The site on this DUF2922 domain-containing protein poses a problem of mixed chemistry. Nonpolar side chains from strands, a helix and loops lie among charged residues, so a binder has to cover the greasy surface without stranding those charges away from water.

Target sequence: MPTTKTLRLTFVTSDNKKASINVPEAAGDLEEVQVRDAMDKIANANVFERKGVDLYTKAQSAQYIERTTTSVFNDSKSM

Starting nanobody (VHH): EVQLVESGGGLVQAGGSLRLSCVASGISLEYNETAWYRQPPGNERDWVATIIVTLAGYADSVKGRFTVSRDNAKNTLYLQMNSLEPEDTATYYCWDGYYEIWGQGTLVTVSS

Structure prediction before any mutation:
Amino acid sequence: MPTTKTLRLTFVTSDNKKASINVPEAAGDLEEVQVRDAMDKIANANVFERKGVDLYTKAQSAQYIERTTTSVFNDSKSM
Amino acid sequence: EVQLVESGGGLVQAGGSLRLSCVASGISLEYNETAWYRQPPGNERDWVATIIVTLAGYADSVKGRFTVSRDNAKNTLYLQMNSLEPEDTATYYCWDGYYEIWGQGTLVTVSS
């Protein structure tokens, strides 16, 4: 049964909304200090912008997201 | 001009190792989401590994065998591939997620 684990990094935008970056299949035992350090580097660089909004201005949260997919049927191999 | 150029592909025996390089021009890779993908002959392009700053993730099929890294002074993304298997045969592509650009690809052939 496949289970995926994604580390989601959430930042505050310059227009005070949320933007996230996902690290797919990240190691499940990263420590808070490692994750905060990476996010702070992204925020301090402040080089990411879309449509006049700076995306990653301040680190807000980080969370692991686990998704387990249970197949009911899958006909892709018969195609 | 923004450009990614892969190199380091070639023919290698099963069990062997290769290191792929992706040199970026016109952008800095240091803070971008960057990744390696691969396209086996006759198949779709599959995700291999991602690195963001110091945080990395790997597809299950390559965990423990492949390592993604970056040299910021050379603005170069690397993929170290160990314990290669014939199933790793593919064209490998470098990708930058901020600019949404791809390199031209470098062919890796693993013979049994």
């Amino acid at each position: 049964m496949p289970t995926t684990k994604t580390l989601r990094l959430t930042f505050v935008t310059s227009d005070n909304k949320k933007a996230s970056i996902n690290v797919p299949e990240a190691a499940g035992d990263l420590e808070e200090v490692q994750v905060r350090d990476a996010m702070d580097k992204i925020a301090n660089a402040n080089v990411f912008e879309r449509k006049g909004v700076d995306l990653y201005t301040k680190a807000q949260s980080a969370q692991y997201i686990e998704r387990t997919t249970t197949s009911v049927f899958n006909d892709s191999k018969s195609m | 001009e923004v450009q990614l150029v892969e190199s380091g592909g070639g023919l290698v025996q099963a069990g062997g190792s290769l290191r792929l390089s992706c040199v970026a021009s016109g952008i800095s890779l240091e803070y971008n989401e960057t990744a390696w993908y691969r396209q086996p002959p006759g198949n779709e392009r599959d995700w291999v590994a991602t690195i963001i700053v110091t945080l990395a993730g790997y597809a299950d099929s390559v965990k423990g065998r492949f390592t993604v890294s970056r040299d910021n002074a050379k603005n170069t993304l690397y993929l170290q591939m160990n314990s290669l298997e014939p199933e790793d045969t593919a064209t490998y592509y470098c990708w930058d997620g901020y600019y949404e650009i791809w390199g031209q690809g470098t062919l890796v052939t693993v013979s049994s």

All structures and binding changes here come from computational prediction, and none is measured at the bench. Numbering is sequential along each chain and follows no antibody scheme. Each mutant is built on the working design, the best so far, and compared with it.

## Mutant 1: A56I

Binder A56, in CDR2, only grazes target V23, E25, A26 and A27. In the A56I mutant, predicted recognition of the target is better, and the replacement is carried forward. Isoleucine grazes the same residues, so the contacts do not explain the gain.

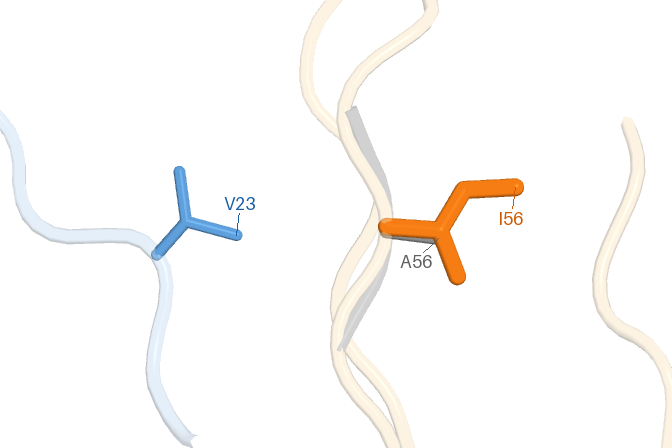
A56I beside target V23, with the old side chain gray, the new one orange and target residues blue. Each close-up shows one of several predicted models, with close polar atoms joined by dashes; the text follows the consensus of the predictions, so the two can differ.

## Mutant 2: V53I

V53, in CDR2, rests against the target helix at A38, K41 and I42. With V53I, modelled binding gets worse, so valine stays. Isoleucine keeps those partners, but binder E33 loses contact with target I21. The extra carbon may nudge the binder out of position.

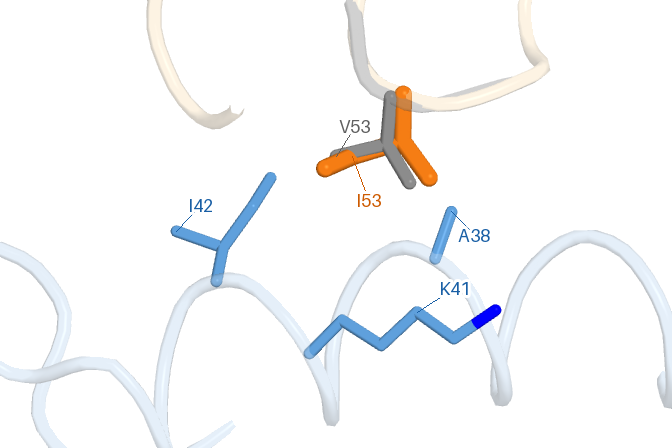
V53I with target A38, K41 and I42.

## Mutant 3: L55A

Binder L55, in CDR2, nestles among target L9, V23 and A38. Predicted affinity following L55A decreases sharply relative to the working design, and leucine is kept. The mutant cannot be placed reliably on the target. A methyl group is probably too short to fill this nonpolar space between strands and helix.

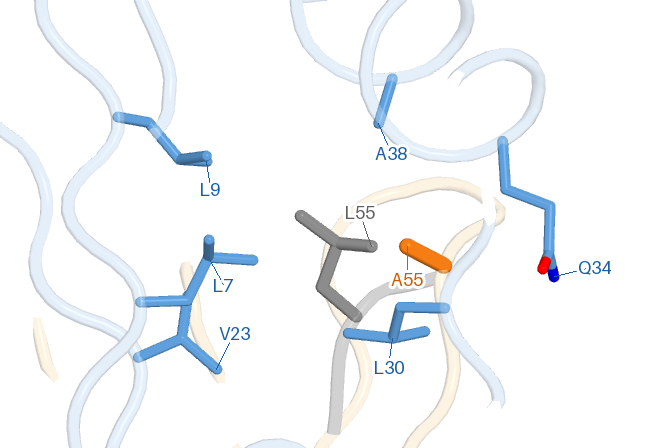
L55A with target L7, L9, V23, L30, Q34 and A38.

## Mutant 4: Y98F

Y98, in CDR3, lies against target F48 and R50. It hydrogen-bonds to the backbone of target E49, and its own backbone bonds to R50. Y98F is expected to leave the binder holding about as tightly, and is not adopted. Phenylalanine keeps the packing and the R50 bond, while the E49 bond disappears, as does binder V53's contact with target K41. The hydroxyl appears dispensable.

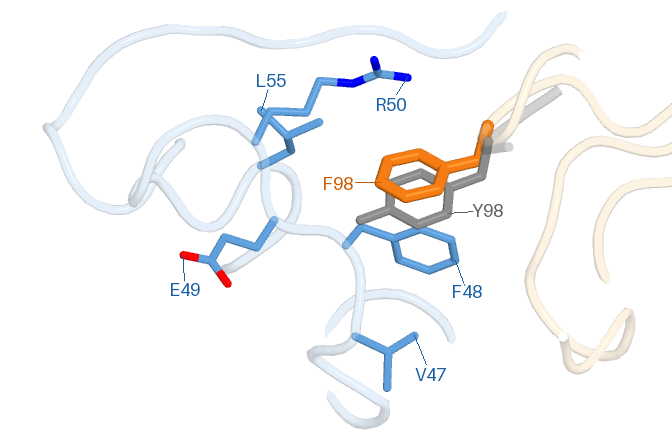
Y98F with target V47, F48, E49, R50 and L55.

## Mutant 5: G57Q

G57, in CDR2, skims the target from V23 to A26. The binder carrying G57Q underperforms the working design in predicted binding and is set aside. Glutamine reaches target V23, A26 and L30 and hydrogen-bonds to target Y64. Binder T50 shifts from target P24 to V23, and binder L55 gains target L30 and Q34, but binder I52 and V53 lose target I21 and A38, respectively. Making room for a side chain seems to cost more than the new contacts return.

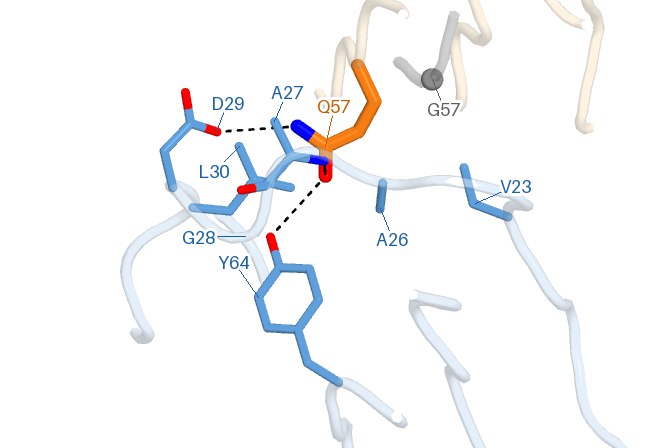
G57Q with target residues including V23, A26, L30 and Y64.

## Mutant 6: L55G

This replacement removes the binder side chain that meets target L9, V23 and A38. The short version for L55G: much worse predicted binding, so leucine stays. No dependable bound arrangement emerges. As with alanine, lost nonpolar bulk is the likely cause, and glycine may also loosen the loop.

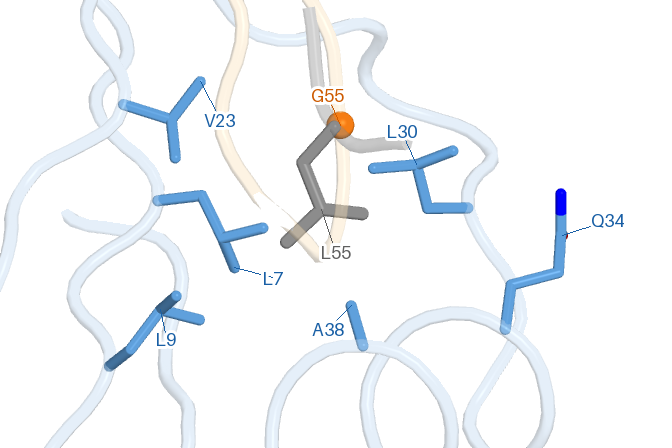
L55G laid onto the earlier design's pose, with target L7, L9, V23, L30, Q34 and A38.

## Mutant 7: Y58R

Y58, in CDR2, makes only glancing contact with target P24 and E25. In the Y58R mutant, computed recognition is essentially intact, and the working design is unchanged. Arginine remains just as peripheral and forms no salt bridge with E25, suggesting that this side chain contributes little directly.

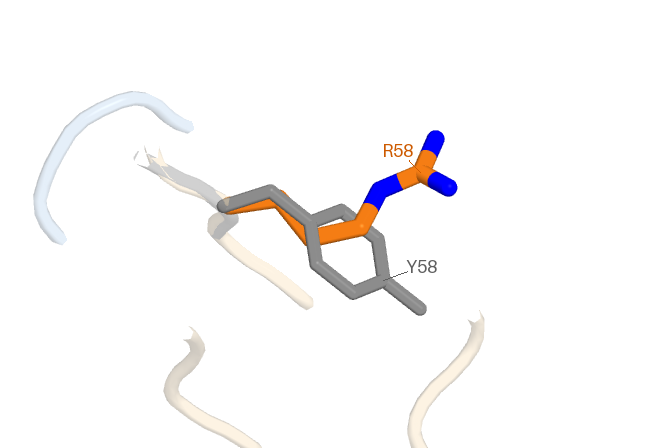
Y58R, with no target residue close enough to be drawn.

## Mutant 8: G57K

A long, positively charged side chain replaces the binder glycine that skims target V23 to A26. When it comes to G57K, modelled binding gets much worse, and glycine is retained. The binder's placement is too uncertain to assign contacts. Lysine may crowd the interface and bring a charge toward nonpolar surface, despite the nearby target E25.

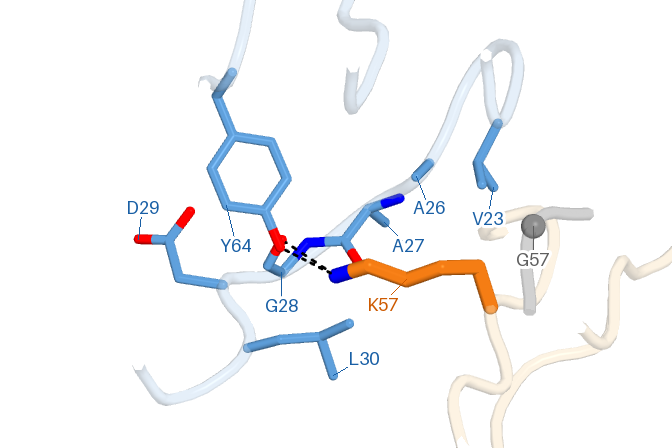
G57K with target residues including V23, A26, D29, L30 and Y64.

## Mutant 9: Y58P

Proline replaces the binder tyrosine at the fringe of target P24 and E25. Computed affinity following Y58P decreases greatly, and the mutant is dropped. No trustworthy complex is obtained. Since arginine is tolerated, the cause probably lies in the backbone, where proline restricts rotation and removes an amide hydrogen.

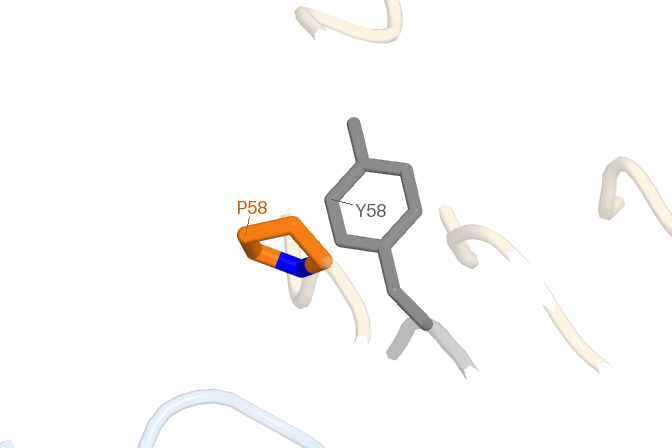
Y58P, with no target residue near enough to show.

## Mutant 10: I52V

I52, in CDR2, sits on the target strand at I21 and V23. By prediction, I52V leaves the binder holding more tightly, and it joins A56I in the working design. Valine keeps both partners, while binder V53 loses target K41 and binder L55 loses target V23. The smaller side chain may seat more comfortably, though the contacts give no clear reason.

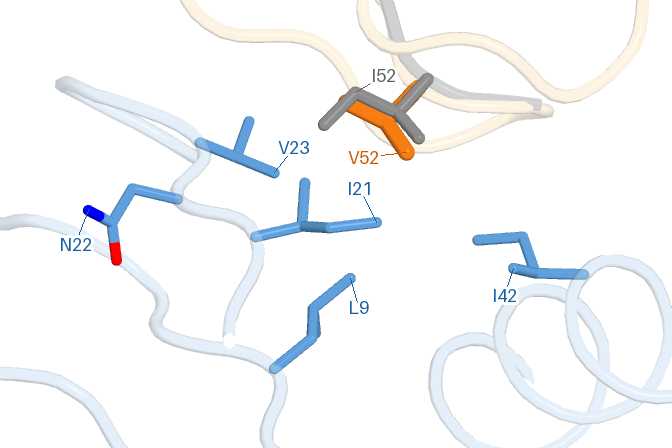
I52V with target L9, I21, N22, V23 and I42.

## Mutant 11: T50D

T50, in CDR2, leans on target P24. The binder carrying T50D falls far short of the working design in modelled binding, so threonine stays. Aspartate still meets P24 and binder L55 regains target V23, but a salt bridge between binder E100 and target R50 is lost. A plausible cost is stripping water from a carboxylate beside the nonpolar proline ring.

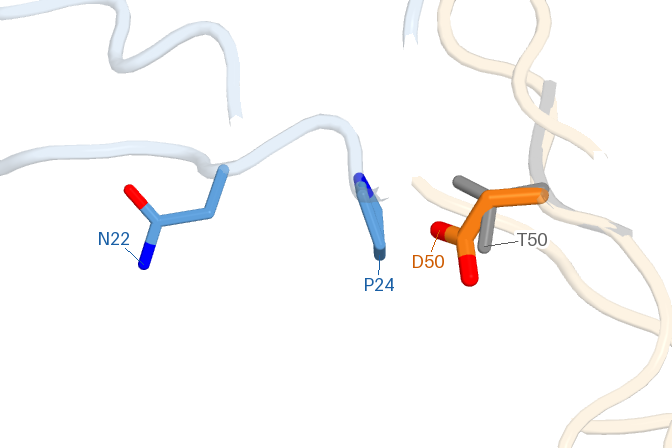
T50D with target N22 and P24.

## Mutant 12: Y98W

Binder Y98 contacts target F48 and R50, with hydrogen bonds to R50 and the E49 backbone. In short, Y98W gives better predicted binding and enters the working design. Tryptophan spreads across target F48, E49, R50, L55 and Y56 and keeps its backbone bond to R50. The broader ring probably outweighs the loss of both the E49 hydrogen bond and binder E100's salt bridge to target R50.

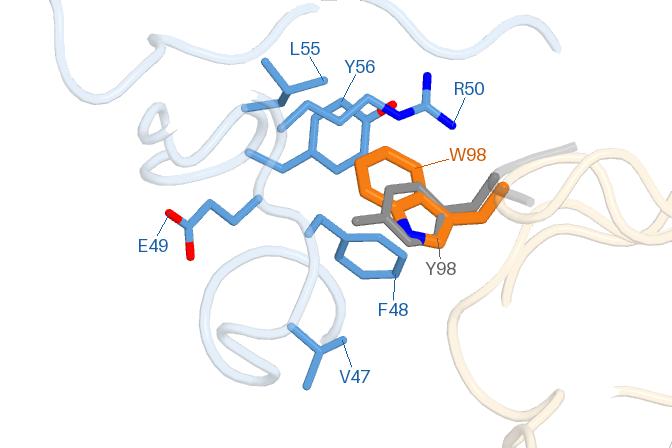
Y98W with target V47, F48, E49, R50, L55 and Y56.

## Mutant 13: W98H

Binder W98 now covers target F48, E49, R50, L55 and Y56. In the W98H mutant, predicted recognition is poorer, and tryptophan is kept. Histidine retains the backbone bond to R50 but packs only against F48. Its smaller, more polar ring apparently covers too little of this loop.

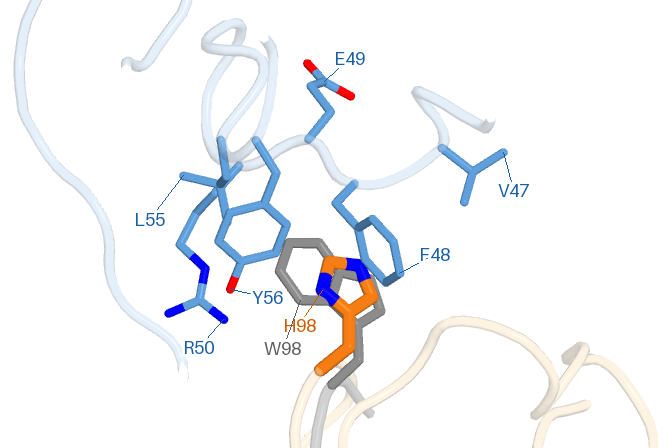
W98H with target V47, F48, E49, R50, L55 and Y56.

## Mutant 14: G57S

Serine adds a small polar group where binder G57 brushes target V23 to A26. With G57S, computed binding gets far worse, and glycine remains. Serine hydrogen-bonds to the backbone of target P24, while binder K63 loses its salt bridge to target E25. Even a small side chain seems to disturb the fit.

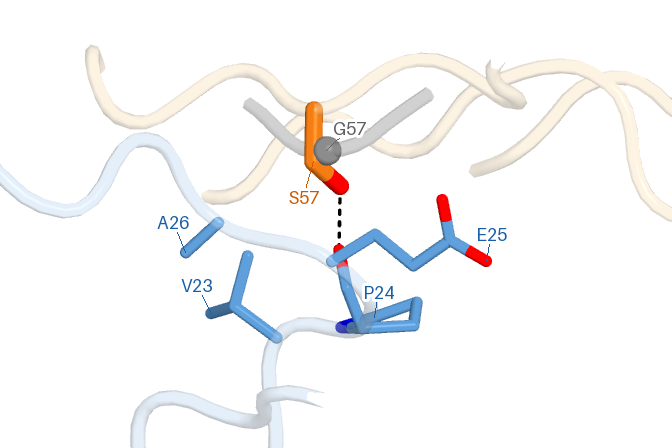
G57S with target V23, P24, E25 and A26.

## Mutant 15: G57F

An aromatic ring replaces the same binder glycine alongside target V23 to A26. Predicted affinity following G57F decreases, and the working design stands. Phenylalanine meets target V23, A26 and L30, and binder L55 gains target L30 and Q34. However, binder E33 loses target I21, and binder W47 and T50 lose target P24. As with glutamine, new packing appears to displace existing packing.

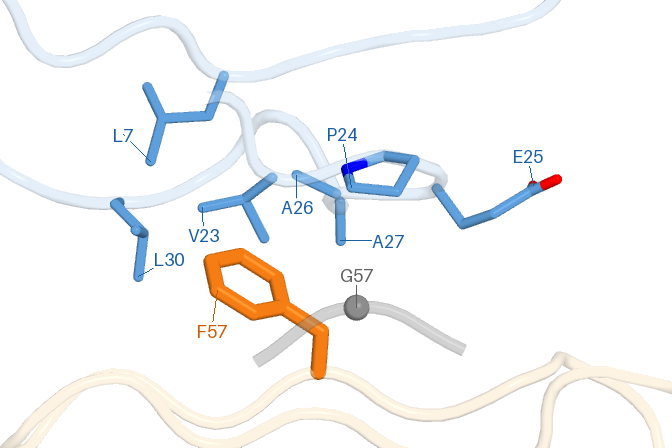
G57F with target residues including V23, P24, A26 and L30.

## Mutant 16: T54S

T54, in CDR2, scarcely reaches target A38. T54S is expected to leave binding about as tight, and is not carried forward. Serine makes only faint contact with target Q34 and A38, so the threonine methyl probably matters little.

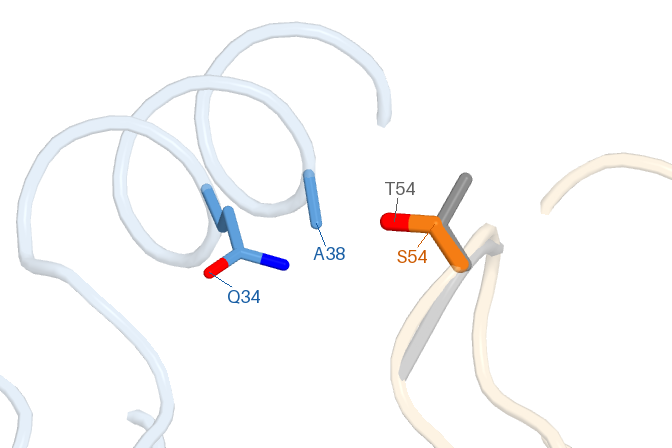
T54S with target Q34 and A38.

## What this target wants

The best design overall is I52V+A56I+Y98W, with a confidently modelled interface and far better predicted binding than the start.

Final sequence: EVQLVESGGGLVQAGGSLRLSCVASGISLEYNETAWYRQPPGNERDWVATIVVTLIGYADSVKGRFTVSRDNAKNTLYLQMNSLEPEDTATYYCWDGWYEIWGQGTLVTVSS

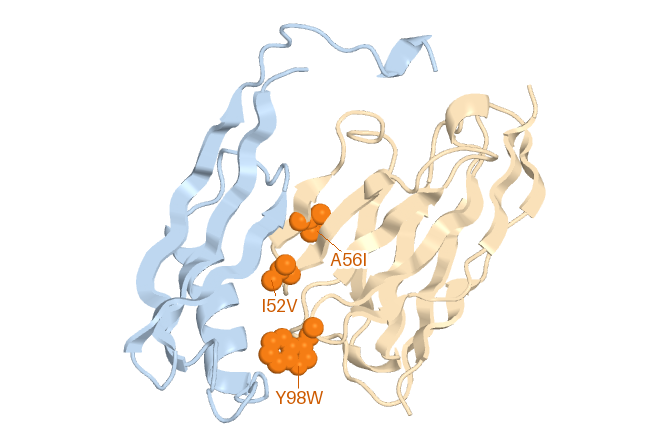
The whole final complex, with the target pale blue, the binder pale orange and the side chains that differ from the start as orange spheres.

The predictions favor a closely fitted, nonpolar CDR2 against the target's strands and helix. That means leucine's bulk at binder position 55, valine over isoleucine at 52 and 53, and glycine at 57. Isoleucine is preferred to alanine at 56, for unclear reasons. In CDR3, they favor a broad aromatic ring at 98, covering the target loop around F48.

Binder Y31, N32, E33 and W47 add packing and K63 pairs with target E25, though none is tested by replacement. Binder positions 54 and 58 tolerate serine and arginine, respectively. The predictions argue against shortening binder L55, placing aspartate at 50 or proline at 58, and adding a side chain at 57, even one that makes new contacts.